# Designing a minibinder against the toxin RelE

The target is RelE, the toxin of a bacterial toxin–antitoxin addiction module.

Target sequence: MKQIRKLVFYKTYFFEFFERQEKKVKEKIDFGLYLLQYVNQLPGKYVGSTKEKNLFYLRIKQGSDIYRIFFCYDEDKIVVIMNGLTKKSQKIPENEIDKAISIKKQYFDEK

Starting binder, 85 residues: MTPEELVKEIKLAIEVGSDALEELLKVAKEALEENGEEEDEDDEGEYEVYDEIFDALFEIASKQSKAYKENRPVKKLAEWLKQNQ

Structure prediction before any mutation:
């Protein structure tokens, strides 16, 4: 299968959260990101949009915890912005979206 | 994207032969028929079905997919960073 997208991890934002997670969670996130590189369109249950233009998230569930990896597109690249956790809720905390928006702006201002 | 389309696309992405995936398709189809295949976005049953499909595909890929196991993006990046410190 041909890789159709490349991942870019902007600074250390993603890794600051990711490194603290259990092994199974890390592996599921890694698999989700793999799919994002190779599958043209994943279903809305796996990849969601936000109120912000060009800001999406990969949704990973482990037990009752929902992890969202926020990303945006820059040409053929997927820019991985940050990782968030929401316990027991399908609802995205507003402050996580605001943080992701801020980091996305920082990326595009500095490139 | 339907469960059938999803499994077909992911099967290609992980380069895995088909018997477990065919069984997954049967289970997914039955689960969606029991919970309804409607466009209602708030149906927790549909999230559960797609989460089950994700977990099954993850387990299959982890056990059987050389392409995935050798090309895990975060694992490869972490290994590269350790070598280039």
């Amino acid at each position: 299968m041909k890789q159709i997208r490349k991942l870019v991890f902007y600074k250390t934002y993603f890794f600051e959260f990711f490194e603290r997670q259990e092994k199974k969670v890390k592996e599921k996130i890694d698999f989700g990101l793999y799919l994002l590189q190779y599958v043209n369109q994943l279903p809305g249950k796996y990849v969601g949009s936000t109120k912000e233009k060009n800001l999406f998230y990969l949704r990973i569930k482990q037990g009752s915890d929902i992890y969202r990896i926020f990303f945006c597109y820059d040409e053929d690249k997927i820019v991985v912005i940050m990782n968030g956790l929401t316990k027991k809720s399908q609802k995205i905390p507003e402050n996580e979206i605001d943080k992701a928006i801020s980091i996305k702006k920082q990326y595009f201002d500095e490139k | 994207m339907t469960p059938e389309e999803l499994v077909k696309e992911i099967k290609l992405a992980i380069e895995v032969g088909s018997d477990a995936l065919e069984e997954l398709l049967k289970v997914a189809k039955e689960a969606l028929e029991e919970n309804g295949e409607e466009e209602d976005e708030d149906d927790e049953g549909e999230y559960e079905v797609y989460d089950e499909i994700f977990d099954a595909l993850f387990e299959i890929a982890s056990k059987q997919s050389k392409a995935y196991k050798e090309n895990r993006p975060v694992k490869k990046l972490a290994e590269w960073l350790k070598q280039n410190q």

The site centers on a target helix bearing charged Lys24, Glu27, Lys28 and Asp30 and aromatic Phe31, Tyr34 and Tyr38. Around it lie the target's Pro43–Tyr46 loop, Arg59–Lys61 strand and a phenylalanine-rich patch including Phe15.

All structures and outcomes here are computed predictions, not measurements. Each trial modifies the best design so far, called the parent, and only an improvement replaces it.

## Trial 1

Problem: What does Arg72Glu, in the loop before binder helix 5, do?

Solution: Predicted affinity decreases. Arg72 forms a salt bridge with target Asp30, whereas glutamate finds no lasting partner. Placing a negative charge near Asp30 probably adds repulsion to the loss of that bridge.

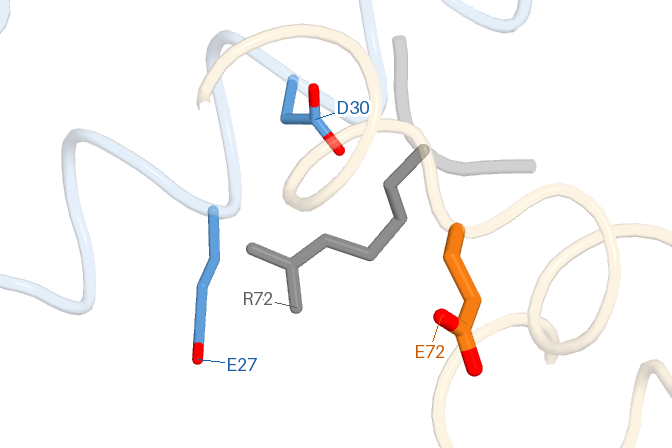
Arg72Glu near target Glu27 and Asp30, with the old side chain gray, the new one orange and target residues blue. Each close-up shows one of several predicted models, with close polar atoms joined by dashes; only those that persist from model to model count as bonds in the text.

## Trial 2

Problem: How does Glu15Gln + Phe54Leu + Lys75Leu fare?

Solution: It is computed to be strongly unfavorable, and the binder cannot be placed reliably. In the parent, helix 3's Phe54 nestles among target Phe31, Gly32, Tyr46 and Ile60, while Glu15 and the Lys75 backbone hydrogen-bond to target Met1 and Asp30, respectively. Leucine may underfill the space Phe54 occupies, but the three effects cannot be separated.

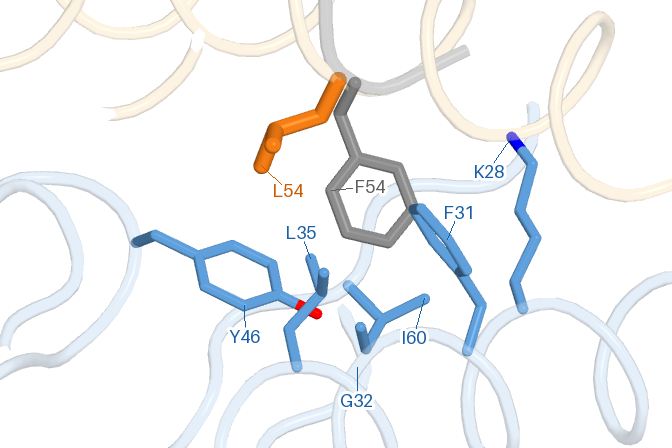
Phe54Leu among target Phe31, Leu35, Tyr46 and Ile60.

## Trial 3

Problem: What follows from Phe58Asn + Arg72Tyr + Pro73Gln?

Solution: Predicted affinity decreases sharply, and no dependable binding arrangement emerges. The parent's Phe58 lies against target Lys24, Glu27, Lys28 and Phe31, and its Pro73 against target Leu7, Leu33 and Tyr34. Polar replacements may cover these surfaces poorly, and tyrosine cannot reproduce Arg72's salt bridge.

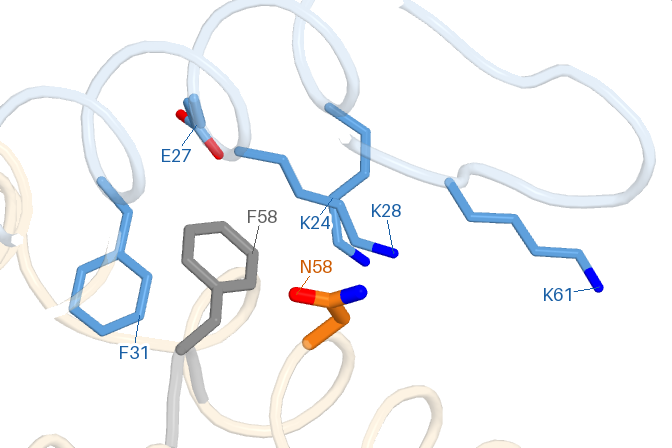
Phe58Asn, with the variant laid onto the parent's pose, near target Lys24, Glu27, Lys28 and Phe31.

## Trial 4

Problem: Does Asp55Asn + Tyr68Phe + Asn71Asp help or hurt?

Solution: It is expected to hurt. Binder position 55 trades its salt bridge with target Lys28 for a hydrogen bond. In helix 4, Phe68 still meets target Phe31 and Tyr34 but lacks the hydroxyl that bonds to the target backbone at Glu27 and Phe31. Position 71 stays peripheral. Either polar loss could contribute.

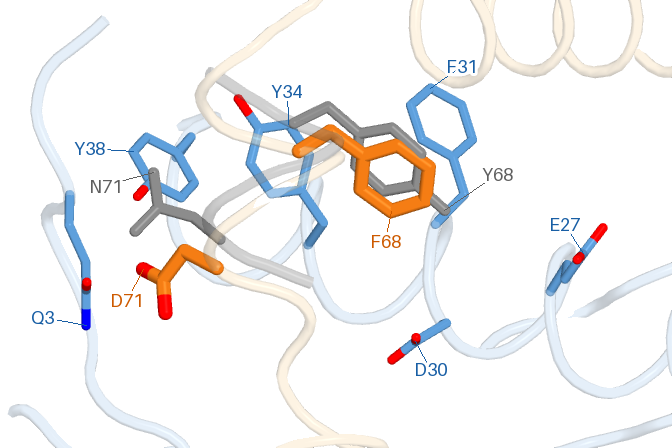
Tyr68Phe + Asn71Asp near target Glu27, Phe31, Tyr34 and Tyr38.

## Trial 5

Problem: What happens with Asp55Gly alone, in binder helix 3?

Solution: The variant is expected to be a weaker binder. The salt bridge to target Lys28 disappears, and glycine offers nothing in its place. This suggests that the charge pair matters, although glycine may also loosen the helix.

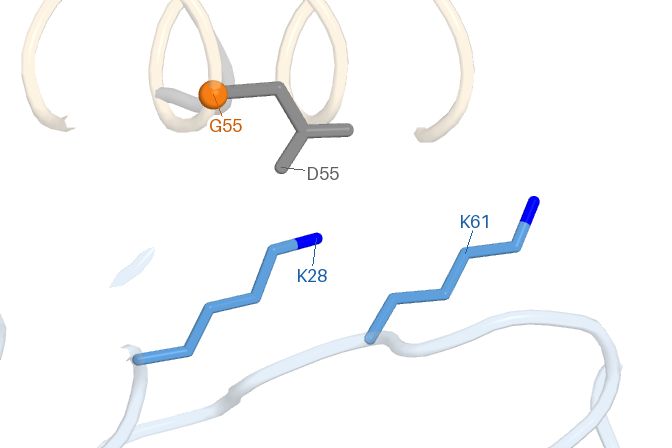
Asp55Gly beside target Lys28 and Lys61.

## Trial 6

Problem: How does the interface respond to Tyr68Gly?

Solution: The substitution is computed to be unfavorable. Glycine gives up both the hydrogen bonds to the target backbone and the ring contacts with target Phe31 and Tyr34. The binder shifts, and its Leu6 leaves target Pro43 and Tyr46, so Tyr68 probably helps set the orientation.

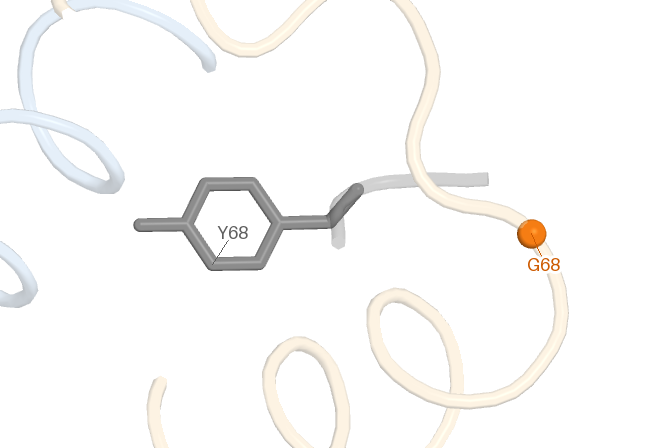
Tyr68Gly, with the parent laid onto the new pose.

## Trial 7

Problem: What is the effect of Met1Glu + Leu12Ala + Ile14Met?

Solution: Predicted affinity increases, and this becomes the parent. Binder Met1 rests on target Pro43, whereas Glu1 hydrogen-bonds to target Asn40 and touches Gln41, plausibly suiting that polar stretch of loop. In helix 1, Ala12 remains marginal and Met14 has no persistent contact, while Glu9 gains a bond to the target's Asn40 backbone. No single substitution can take the credit.

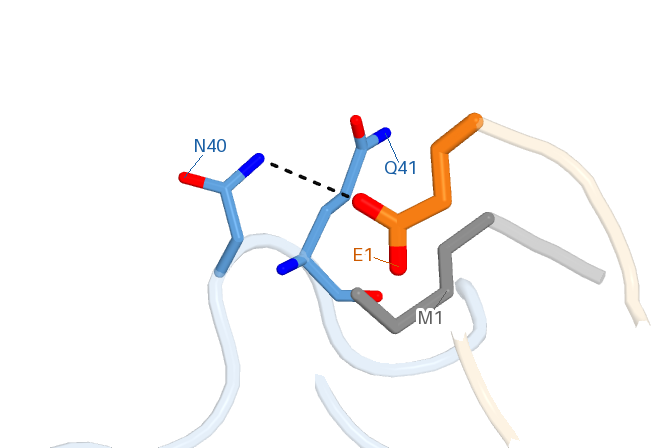
Met1Glu near target Asn40 and Gln41, with the parent laid onto the new pose.

## Trial 8

Problem: How does Glu15Gly + Leu57Ala + Ala67Tyr compare with the parent?

Solution: It is expected to be a stronger binder, and all three substitutions carry forward. In helix 4, Ala67 reaches only target Met1; Tyr67 also lies against target Tyr34 and Tyr38, hydrogen-bonding to the latter. Ala57 retains contact with target Phe31, which binder Met14 now joins, while Gly15 mostly releases target Met1. The added aromatic contact is a plausible cause, though it is not tested alone.

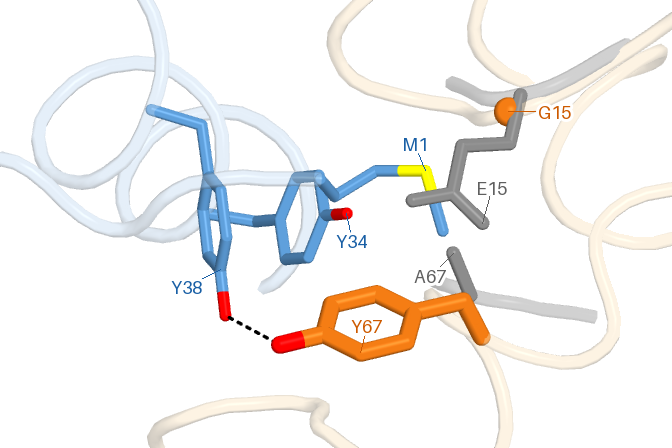
Ala67Tyr + Glu15Gly near target Met1, Tyr34 and Tyr38.

## Trial 9

Problem: What does Glu1Gln + Arg72Ala + Pro73Gly do?

Solution: Predicted affinity is about unchanged, so the parent stays. Ala72 largely lets go of target Asp30, and Gly73 loses proline's nonpolar contacts. However, the Gly73 backbone bonds to that aspartate, and Gln1 bonds to the target's Gln41 backbone. Gains may offset losses, making Arg72 dispensable in this combination.

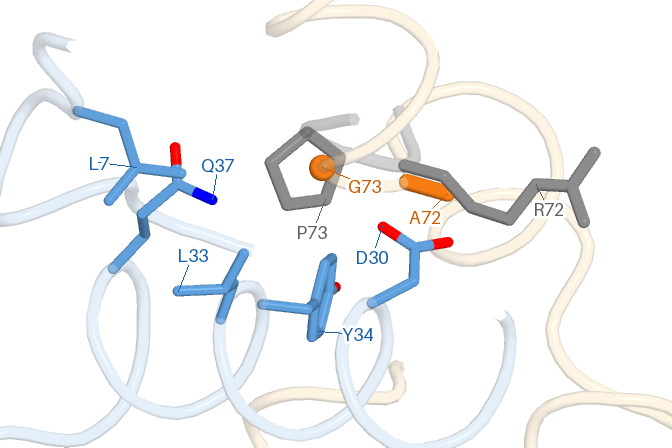
Pro73Gly + Arg72Ala near target Leu7, Asp30, Leu33 and Tyr34.

## Trial 10

Problem: Where does Ala12Leu + Asp55Trp + Arg72Tyr lead?

Solution: It is expected to hurt greatly, leaving no trustworthy model of the complex. Leu12 merely restores a starting residue, but bulky tryptophan removes the charge facing target Lys28, and tyrosine replaces the arginine beside target Asp30. Those two are the likelier causes.

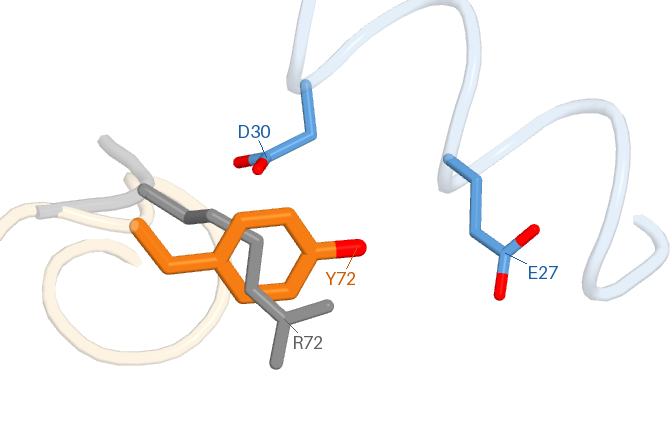
Arg72Tyr beside target Glu27 and Asp30.

## Trial 11

Problem: What comes of Met14Tyr, in binder helix 1?

Solution: Predicted affinity decreases steeply. Methionine sits against target Phe31, which tyrosine only grazes. Nearby, binder Ile10 loses target Leu35, and the Ala13 backbone loses its bond to target Tyr34. A rigid ring may fit poorly where a flexible chain can adapt.

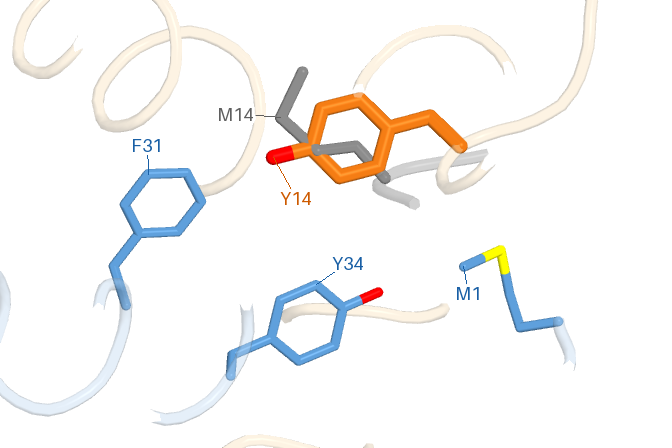
Met14Tyr near target Met1, Phe31 and Tyr34.

## Trial 12

Problem: How does Leu81His, in binder helix 5, fare?

Solution: It is computed to be roughly neutral and is not kept. Histidine touches target Phe15 as leucine does, suggesting that this contact tolerates a more polar side chain.

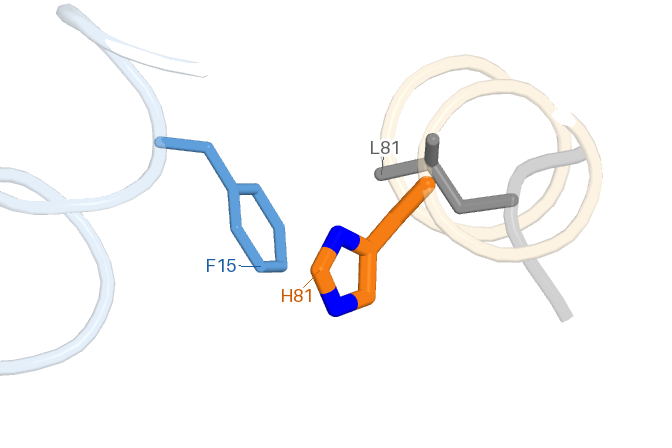
Leu81His beside target Phe15.

## Trial 13

Problem: Does Ile53Val + Phe54Met + Asn71Val help or hurt?

Solution: It is expected to hurt substantially. Met54 keeps target Phe31 and Tyr46 as neighbors but loses Lys28, Gly32, Leu35 and Ile60, along with the backbone hydrogen bond to Tyr46. Binder Val53 has no regular partner, and Val71 gains target Tyr34. As in trial 2, losing the Phe54 ring is a likely explanation, but neither trial isolates it.

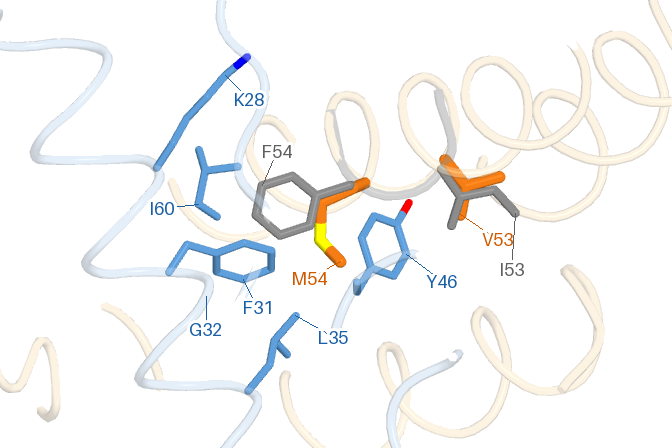
Phe54Met + Ile53Val near target Phe31, Leu35, Tyr46 and Ile60.

## Trial 14

Problem: What is the effect of Leu81Phe?

Solution: Predicted affinity holds about level, and Leu81 stays. Phenylalanine preserves the contact with target Phe15, but pairing two aromatic rings brings no evident advantage here.

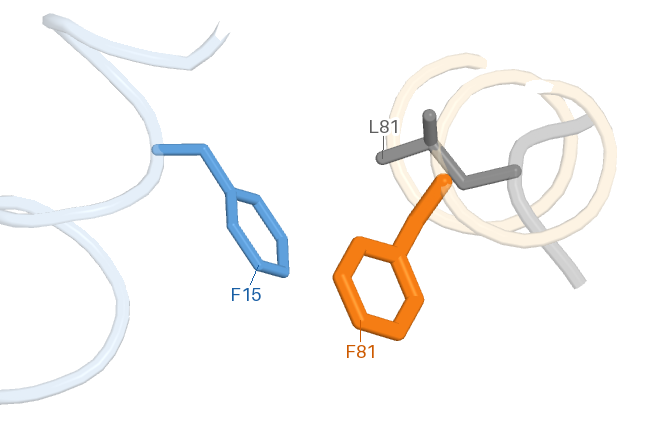
Leu81Phe beside target Phe15.

## Trial 15

Problem: What happens with Ala13Tyr + Tyr50Val + Phe58Trp?

Solution: The variant is expected to be a much weaker binder. Tyr13 touches target Met1 and Tyr38 but loses the backbone bond to target Tyr34, and the shorter Val50 no longer reaches target Pro43. Trp58 keeps phenylalanine's partners, yet adjacent Glu59 loses its salt bridge to target Lys24. Size mismatches at any of these positions could be responsible.

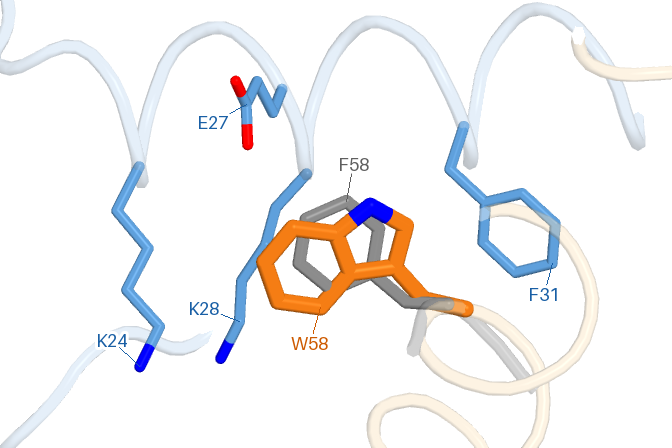
Phe58Trp near target Lys24, Glu27, Lys28 and Phe31.

## Trial 16

Problem: What does Ser18Ala, in binder helix 2, do?

Solution: It is computed to be favorable and is kept. Neither residue consistently touches the target, so direct contacts do not explain the gain. Alanine may stabilize the helix. Elsewhere, binder Pro73 gains target Gln37, Val74 gains target Phe15, and the Lys75 backbone bonds to target Asp30.

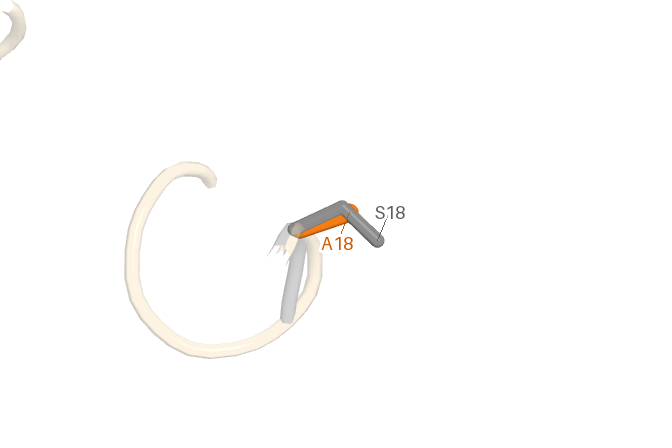
Close-up of Ser18Ala in the binder.

## What RelE wants from a binder

The best design carries Met1Glu + Leu12Ala + Ile14Met + Glu15Gly + Ser18Ala + Leu57Ala + Ala67Tyr and is expected to bind far more strongly than the start.

Final sequence: ETPEELVKEIKAAMGVGADALEELLKVAKEALEENGEEEDEDDEGEYEVYDEIFDAAFEIASKQSKYYKENRPVKKLAEWLKQNQ

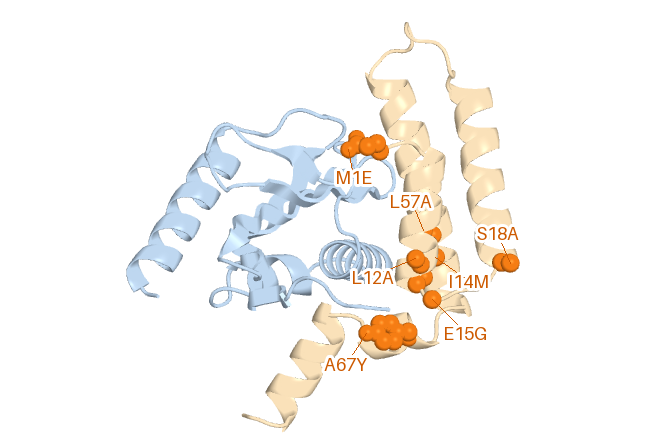
The final complex, with the target pale blue, the binder pale orange and side chains that differ from the start as orange spheres.

The predictions favor an aromatic core on binder helix 3: Tyr50 against the target's Pro43–Tyr46 loop, Phe54 between target Phe31 and Tyr46, and Phe58 along the central target helix. On helix 4, they favor tyrosines at 67 and 68, which combine ring contacts around target Tyr34 with hydrogen bonds. Binder Pro73, Val74 and Leu77 cover the neighboring hydrophobic patch, though the last two are never varied.

Around this core, the models favor complementary charge, most clearly binder Asp55 opposite target Lys28. Binder Glu46, Asp51 and Glu59 also pair with basic target residues, and Arg72 faces target Asp30. Flexible methionine is preferred to tyrosine at binder position 14, and alanine to serine at 18, while 81 accepts leucine, histidine or phenylalanine.

The predictions argue against glutamate at 72, glycine at 55 or 68, and tyrosine at 14. They also disfavor every combination tried that replaces Phe54 or Phe58 or puts tyrosine at 72, although those substitutions are never tested alone.